The target was a MoaD/ThiS family protein from an Alphaproteobacteria bacterium. Its site centred on strands bearing exposed aromatic side chains, with a helix and loops alongside, and the binder was a nanobody.

Target sequence: MATVRFTSALKRFLAAPPAEVAGATVGEALAAVFEARPALRGYVLDDQGALRRHVAVYIGGEAVRDRVKLSDPIGPEDDIYVFQALTGG

Starting nanobody: EVQLVESGGGLVQPGGSLRLSCAASGGTLSDYLTGWFRQAPGKEREFVAAIHQSLGFRAYADSVKGRFTISADNSKNTAYLQMNSLKPEDTAVYYCAKLNDYGDYDWGQGTLVTVSS

Computed backbone of the complex, before any changes:
């Protein structure tokens, strides 16, 4: 299973511990995370299911190439890093 | 508010080394994505390297892998870029950046690195 990790900035507002998830693509891994924790979806994806402008996703040290369909392949030992900025004052 | 101050740039011969520093004040770096970007004359600003201390994350542009190492010292609130085996194509203004709470980068003023014989 791949491990999805969130920034500590998100942790100020939501519990977002590392999650171990199944999936063949970044999109599938994130969908599995959002199934368990629906509140995270709106912080990561826009209404069209693409990564929000202020969100960066990395597979290990490589940035996700497909920000729209999230079709980048993942393996069972991959670390997926989600960096997001929270709007707020 | 956060201030980022780069230092360590200069003139160096091909094959040489430099260490850049990015000291932060007004906010911590350890829980934020922090990185280095560079811009050569007539070119777009390009990603060089990034670190997120709390997550144990590091990433490098392909053009610098194996030659550059990003690191940070939380006790000094400072990020570092060790640049080895420098080439003329590494000549650029190097900028430190931190991804802020608003989804934008906070940028330093830049430090010039010139690699020339």
């Amino acid at each position: 299973m791949a491990t999805v990790r969130f920034t500590s900035a998100l942790k100020r507002f939501l519990a977002a511990p590392p999650a171990e998830v199944a999936g063949a693509t970044v999109g599938e891994a994130l969908a599995a995370v959002f199934e368990a924790r629906p509140a995270l979806r709106g912080y990561v994806l826009d209404d069209q299911g693409a990564l929000r402008r202020h969100v960066a996703v990395y597979i290990g040290g490589e940035a996700v190439r497909d920000r729209v369909k999230l079709s980048d392949p993942i393996g069972p030992e991959d670390d997926i890093y989600v960096f997001q900025a929270l709007t707020g004052g | 508010e956060v201030q980022l101050v780069e230092s360590g740039g200069g003139l160096v011969q091909p094959g040489g080394s430099l260490r850049l520093s990015c000291a932060a004040s007004g906010g911590t770096l350890s829980d934020y994505l922090t990185g280095w970007f560079r811009q050569a004359p007539g070119k777009e600003r390009e990603f060089v390297a990034a670190i997120h201390q709390s997550l144990g994350f590091r990433a490098y542009a392909d053009s610098v892998k194996g030659r550059f190492t990003i690191s940070a010292d939380n006790s000094k609130n400072t990020a570092y870029l060790q640049m080895n085996s420098l080439k003329p194509e590494d000549t650029a203004v190097y900028y430190c950046a931190k991804l802020n709470d608003y989804g934008d980068y906070d940028w330093g003023q830049g430090t010039l690195v010139t690699v020339s014989s």

Every structure here was predicted and every binding outcome inferred from those models; nothing was measured. Numbering is sequential along each chain, with no antibody scheme applied.

At the start, the binder's Leu33 in CDR1 and Leu55, Phe57 and Ala59 in CDR2 covered the target's Tyr58, Tyr81 and Phe83. Binder Asp101 formed a salt bridge with target Arg12, and binder Lys65 with target Glu62, which also lay near the like charge of binder Asp62. Each mutant was made from the best design so far, the parent.

## Tyr102Trp

Introduced into CDR3, Tyr102Trp was predicted to be neutral for binding. The tyrosine had only grazed target Leu86, and the tryptophan only grazed target Arg12. The larger ring apparently found nowhere to bury itself, and the parent was kept.

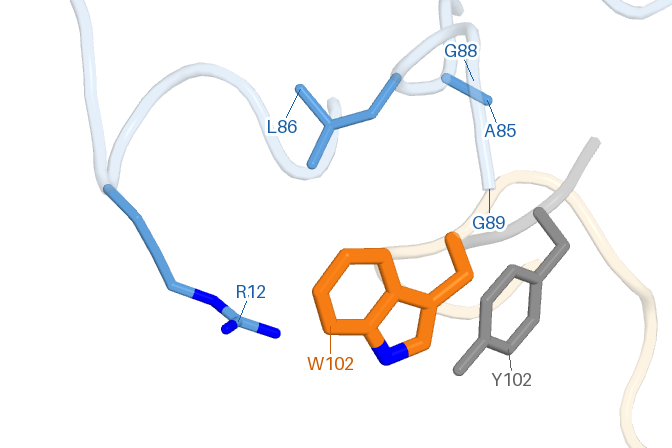
Tyr102Trp, with the old side chain in gray, the new one in orange, and target residues including Arg12 and Leu86 in blue. Only one of the repeated predictions is pictured each time, with dashes for its possible hydrogen bonds; the discussion ignores those that don't recur across predictions.

## Leu99Glu

The binder was modified through Leu99Glu in CDR3, and its predicted affinity rose. The leucine had made no consistent contact, whereas the glutamate hydrogen-bonded to target Thr7 and packed against Ala9. Binder Tyr105 also gained a hydrogen bond to the target's Gln84 backbone and contact with Ala85. A carboxylate is a good partner for a threonine hydroxyl, and this pairing probably helped seat the loop. Glu99 was carried forward.

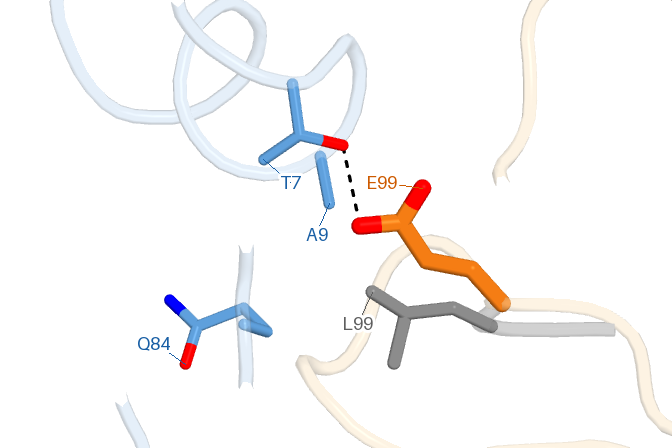
Leu99Glu beside target Thr7, Ala9 and Gln84, with the old binder laid onto the new pose.

## Tyr105Val

With Tyr105Val in CDR3, the modelled binder performed like the parent. Valine still lay against target Leu86 but gave up the hydrogen bond to the Gln84 backbone and the contact with Ala85, while binder Glu99 came off target Ala9. Those contacts seemed dispensable, but with nothing gained, Tyr105 stayed.

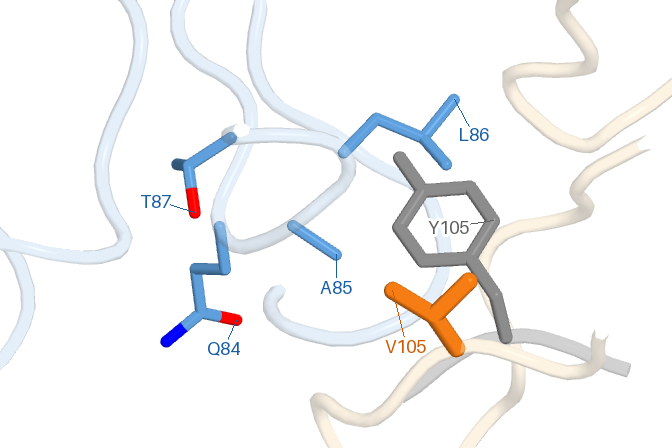
Tyr105Val along the target stretch from Gln84 to Thr87.

## Gly103Leu

Against the parent, Gly103Leu won on predicted binding. The CDR3 glycine had merely brushed target Gln84. Leucine packed against it and reached Ala9, Phe13 and Tyr43, a largely hydrophobic patch on the target's helices. Covering that surface was the likely source of the gain, and this mutant became the parent.

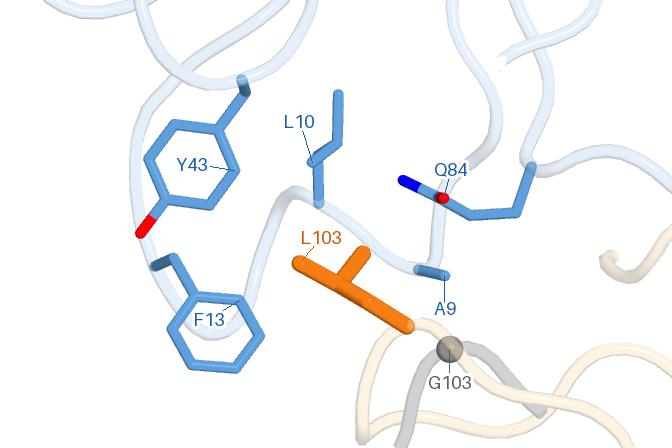
Gly103Leu among target Ala9, Leu10, Phe13, Tyr43 and Gln84.

## Tyr102Trp beside Leu103

When Tyr102Trp was applied to this parent, binding was predicted to persist essentially unchanged. The tyrosine had no lasting contact, and the tryptophan only skimmed target Arg12 and Phe13, at the rim of the patch under binder Leu103. The mutation was not kept.

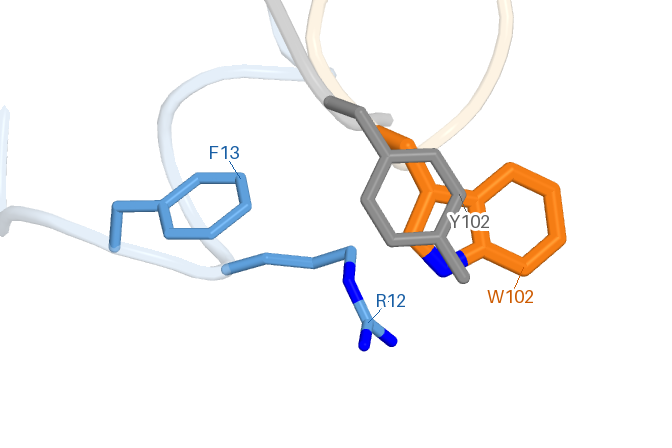
Tyr102Trp near target Arg12 and Phe13.

## Thr34Asn + His52Tyr + Tyr102Trp + Tyr105Val

Introduced together, Thr34Asn + His52Tyr + Tyr102Trp + Tyr105Val improved predicted binding. In CDR2, His52 had rested on target Phe83; tyrosine kept that contact, added Thr7, and hydrogen-bonded to both the side chain and the backbone of Ser8. Asn34 in CDR1 hardly reached target Leu86, and Trp102 stayed at the edge of target Arg12. Val105 held target Leu86 but let go of Gln84 and Ala85. Binder Phe47 also left target Leu86, and binder Glu99 left target Ala9.

Tyr52 made the most conspicuous new contacts, but this mutant alone could not apportion the credit. All four mutations were carried forward.

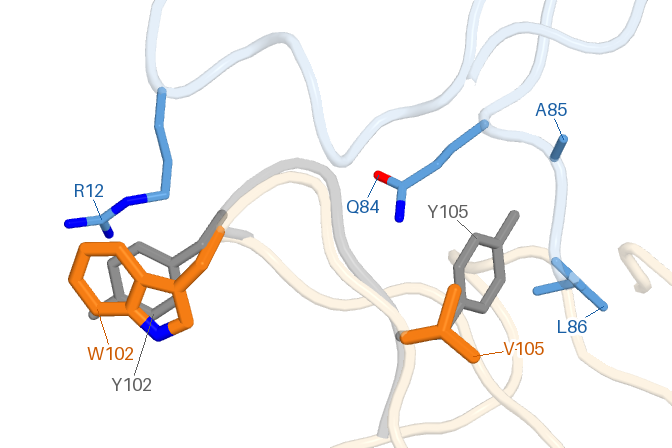
Tyr105Val and Tyr102Trp with target Arg12, Gln84, Ala85 and Leu86.

## Tyr52Phe

With Tyr52Phe as the only modification, predicted affinity fell. The ring still sat on target Thr7 and Phe83, but the hydrogen bonds to Ser8 were gone. Since the two side chains differ only by a hydroxyl, this was good evidence that those bonds contributed. Tyr52 stayed.

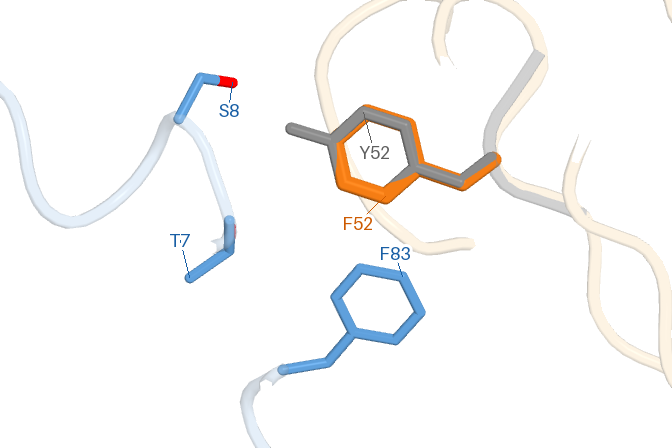
Tyr52Phe beside target Thr7, Ser8 and Phe83.

## Tyr52Asp + Glu99Asp + Leu103Gly + Val105Tyr

Carrying Tyr52Asp + Glu99Asp + Leu103Gly + Val105Tyr, the modelled binder fell far short of the parent. Asp52 scarcely reached target Thr7 and Ser8, and Gly103 abandoned the hydrophobic patch. Asp99 bonded to the backbone of target Ala9 instead of to Thr7, while Tyr105 recovered its bond to the target's Gln84 backbone.

The pose also shifted, bringing binder Phe47 and Ala59 onto target Phe83 as binder Tyr32, Leu33 and Leu55 lost contacts. No single mutation could be blamed, and none was kept.

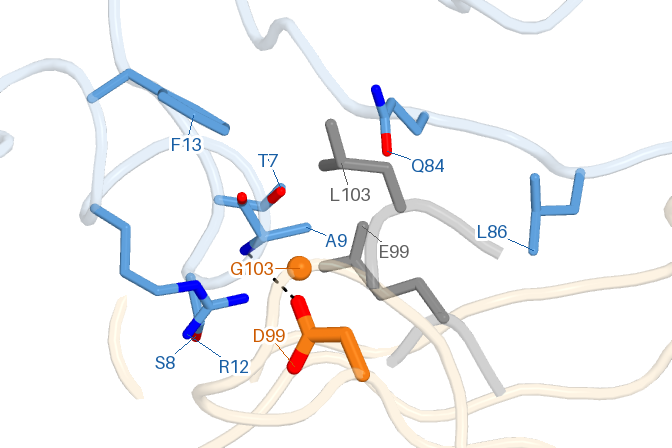
Glu99Asp and Leu103Gly with target residues including Thr7, Ala9, Phe13 and Gln84.

## Glu99His

Against the parent, Glu99His lost heavily on predicted binding. Histidine gave up the hydrogen bond to target Thr7 and lay along Gln84, Ala85 and Leu86, bonding to the Ala85 backbone. Binder Tyr32, Leu55 and Leu103 lost target Ala9, Tyr81 and Tyr43, respectively. The link to Thr7 may have helped hold the wider interface in register, and Glu99 was retained.

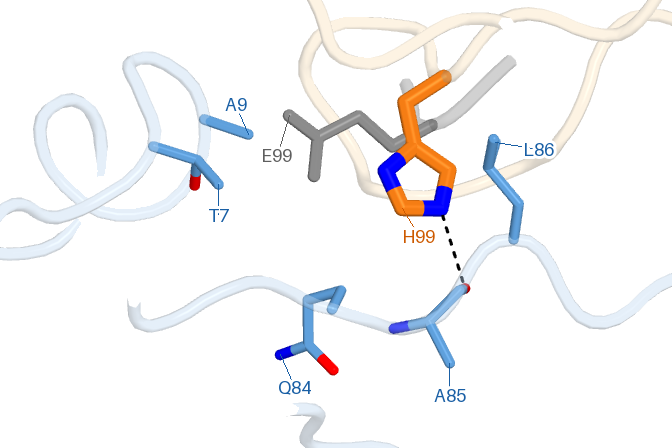
Glu99His with target Thr7, Ala9, Gln84, Ala85 and Leu86.

## Leu103Asn

When Leu103Asn was applied, binding was predicted to weaken sharply. Asparagine touched only target Gln84, losing the main-chain hydrogen bond to it and the packing against Ala9, Phe13 and Tyr43. Binder Tyr32 also came off target Ala9. Asparagine is near leucine in size, so its polarity was the likelier problem on this greasy surface. Leu103 stayed.

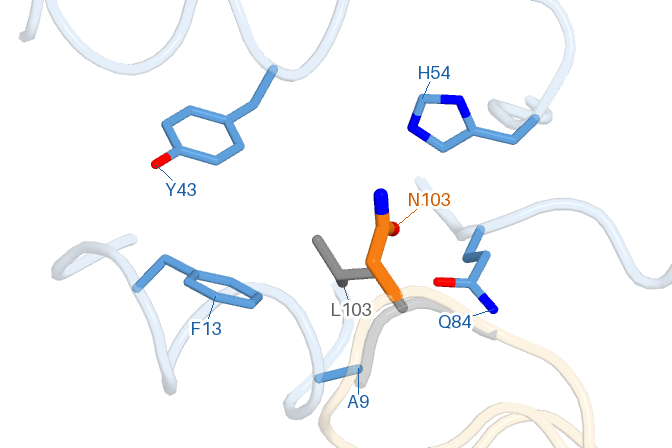
Leu103Asn with target Ala9, Phe13, Tyr43, His54 and Gln84.

## Asp31Ser

Introduced into CDR1, Asp31Ser was a large setback for predicted binding. Either residue hydrogen-bonded to target Ser8 through its own backbone. Binder Tyr32 lost target Ala9, while binder Glu99 gained packing against target Thr7 and Ala9. These modest changes did not explain so large a drop. The parent stood.

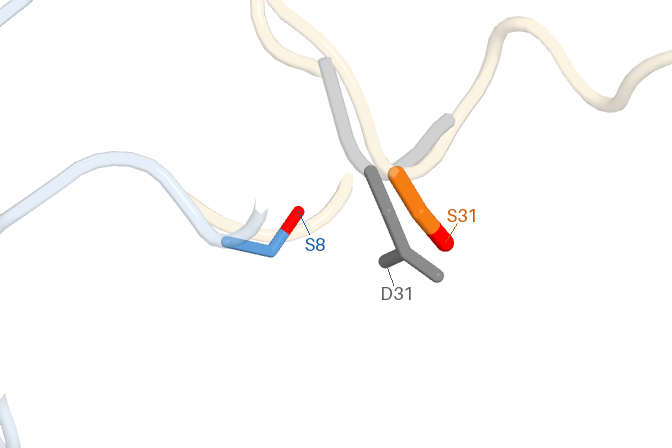
Asp31Ser beside target Ser8.

## Asn100Val

CDR3 was modified through Asn100Val, and predicted affinity rose. Asparagine had lightly touched target Ala9 and Gln84, and valine made no stable contact, so the effect was probably indirect. Binder Tyr32 gained target Ser8, binder Glu99 regained target Ala9, and the backbone of binder Leu55 bonded to target Tyr81.

Binder Leu103 left target Phe13 and Tyr43 and lay against His54. In this model it was binder Trp102 that filled the patch, contacting the target's Thr7, Ala9, Leu10, Phe13, Tyr43, Val55 and Gln84. A β-branched valine restricts the backbone and may have favored this arrangement of the loop. The mutant became the parent.

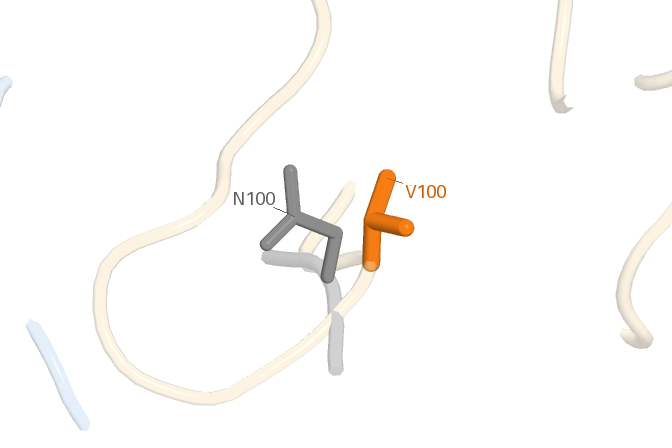
Asn100Val, with no target residue close enough to be drawn.

## Ser30Glu

With Ser30Glu in CDR1, the modelled binder roughly matched the parent. Neither side chain engaged the target, so the added charge presumably had no partner. Ser30 stayed.

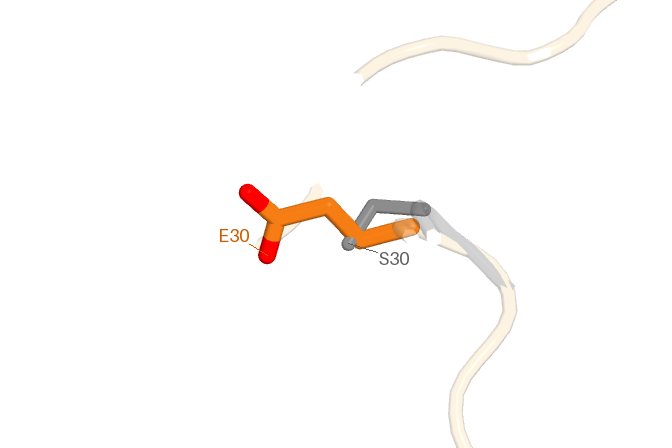
Ser30Glu, with no target residue near enough to appear.

## Asp101Ile

Against the parent, Asp101Ile lost by a wide margin in predicted binding. This CDR3 aspartate had packed against target Arg12, formed a salt bridge with it, and bonded through its backbone to target Gln84. The mutant could not be placed reliably on the target, so its contacts could not be read. Loss of the charge pair was a plausible cause, and Asp101 was retained.

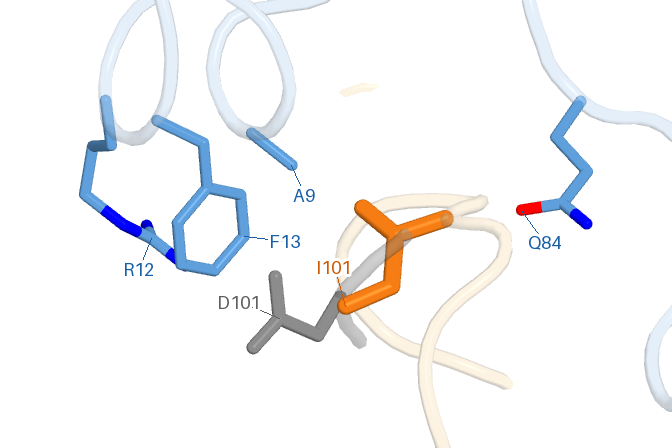
Asp101Ile with target Ala9, Arg12, Phe13 and Gln84.

## Asp31Gly

When Asp31Gly was applied, computed binding weakened greatly. The backbone hydrogen bond to target Ser8 disappeared, and binder Tyr32, Leu55 and Trp102 lost target Ser8, Arg5 and Ala9, respectively. Glycine's flexibility could not be the whole story at this position, since serine had kept the bond and also fared badly. Both disturbed binder Tyr32, hinting that aspartate helped organize CDR1. Asp31 stayed.

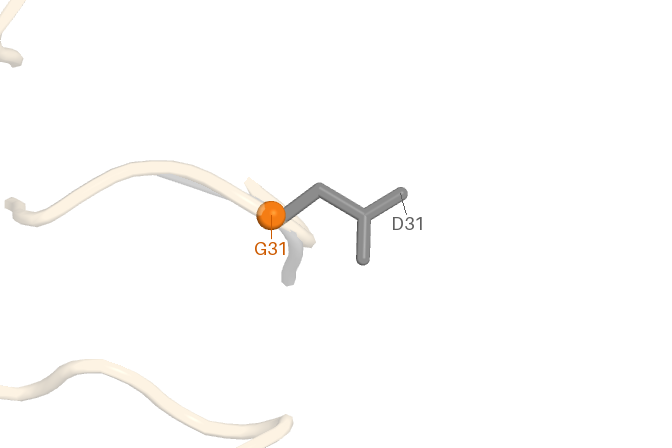
Asp31Gly, with the old binder laid onto the new pose and no target residue close enough to be drawn.

## Val105Leu

Introduced into this parent, Val105Leu was a setback for predicted binding. Leucine still met target Leu86, but the binder's framework Trp107 lost target Thr87. Size alone was an unlikely explanation, as tyrosine had matched valine in an earlier parent; leucine's shape may have unsettled the neighboring packing. Val105 was kept.

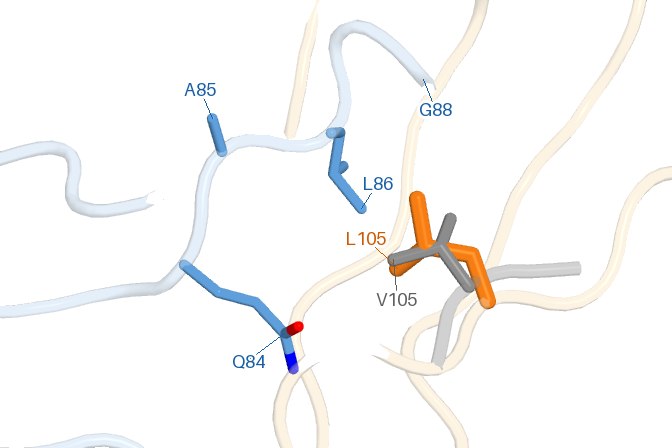
Val105Leu with target Gln84, Ala85, Leu86 and Gly88.

## Tyr52Ile

CDR2 was modified through Tyr52Ile, and predicted affinity fell steeply. Like phenylalanine, isoleucine touched target Thr7 and Phe83 but could not bond to Ser8. Binder Leu55 and Ala59 also lost target Phe83 and Gly61, respectively, and new contacts, including a hydrogen bond from binder Tyr32 to target Lys11, did not compensate. The ring probably mattered as well as the hydroxyl, although phenylalanine had been tested in a different parent. Tyr52 stayed.

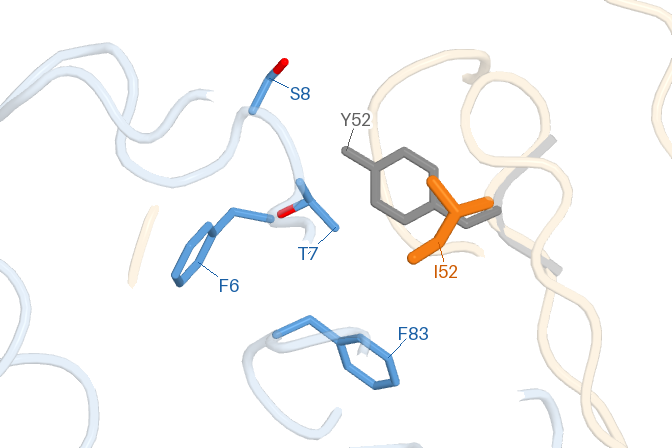
Tyr52Ile with target Phe6, Thr7, Ser8 and Phe83.

## Leu55Val

With Leu55Val in CDR2, the modelled binder did far worse than the parent. Valine touched target Arg5 and Tyr81 and kept its backbone bond to Tyr81, but no longer reached Phe83. Binder Glu99 and Trp102 both lost target Ala9. Leucine's extra length seemed necessary to span these strands, and the mutation was dropped.

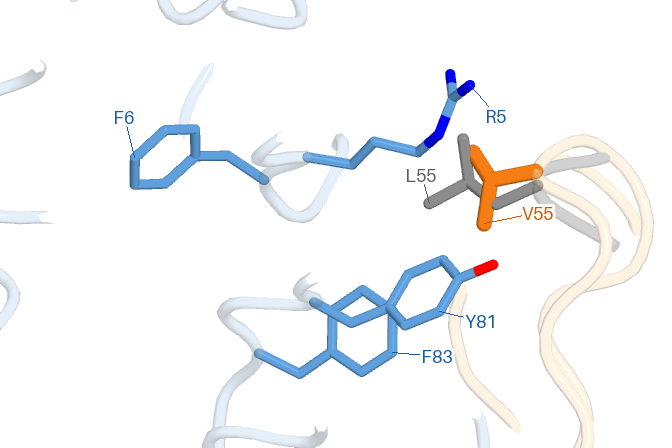
Leu55Val with target Arg5, Phe6, Tyr81 and Phe83.

## The resulting design

The best design carried Thr34Asn + His52Tyr + Leu99Glu + Asn100Val + Tyr102Trp + Gly103Leu + Tyr105Val. It was predicted to bind far better than the starting nanobody, with a confidently modelled interface.

Final sequence: EVQLVESGGGLVQPGGSLRLSCAASGGTLSDYLNGWFRQAPGKEREFVAAIYQSLGFRAYADSVKGRFTISADNSKNTAYLQMNSLKPEDTAVYYCAKEVDWLDVDWGQGTLVTVSS

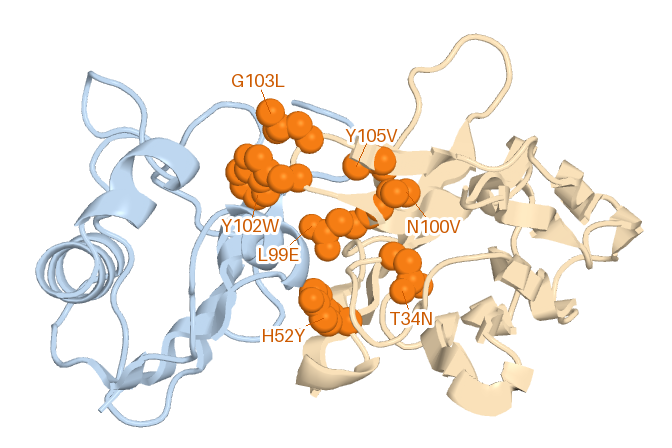
The whole final complex, with the target in pale blue, the binder in pale orange, and side chains that differ from the start as orange spheres.

Over the target's aromatic strands, the predictions favored a hydrophobic cover from binder Leu33, Leu55, Phe57 and Ala59, joined by a tyrosine at 52 whose ring met target Phe83 and whose hydroxyl reached Ser8. In CDR3 they favored glutamate at 99 for target Thr7, aspartate at 101 for target Arg12, and a large hydrophobic side chain on the patch around target Phe13 and Tyr43. Leu103 supplied that at first, and Trp102, neutral when tried alone, did so once valine occupied 100. Aspartate was preferred at binder position 31 for less obvious reasons, and valine at 105 sufficed for target Leu86.

The changes to avoid in the binder, by these predictions, were removing the hydroxyl or ring at 52, shortening Leu55, making 103 polar, putting leucine at 105, and giving up the acidic residues at 31, 99 or 101.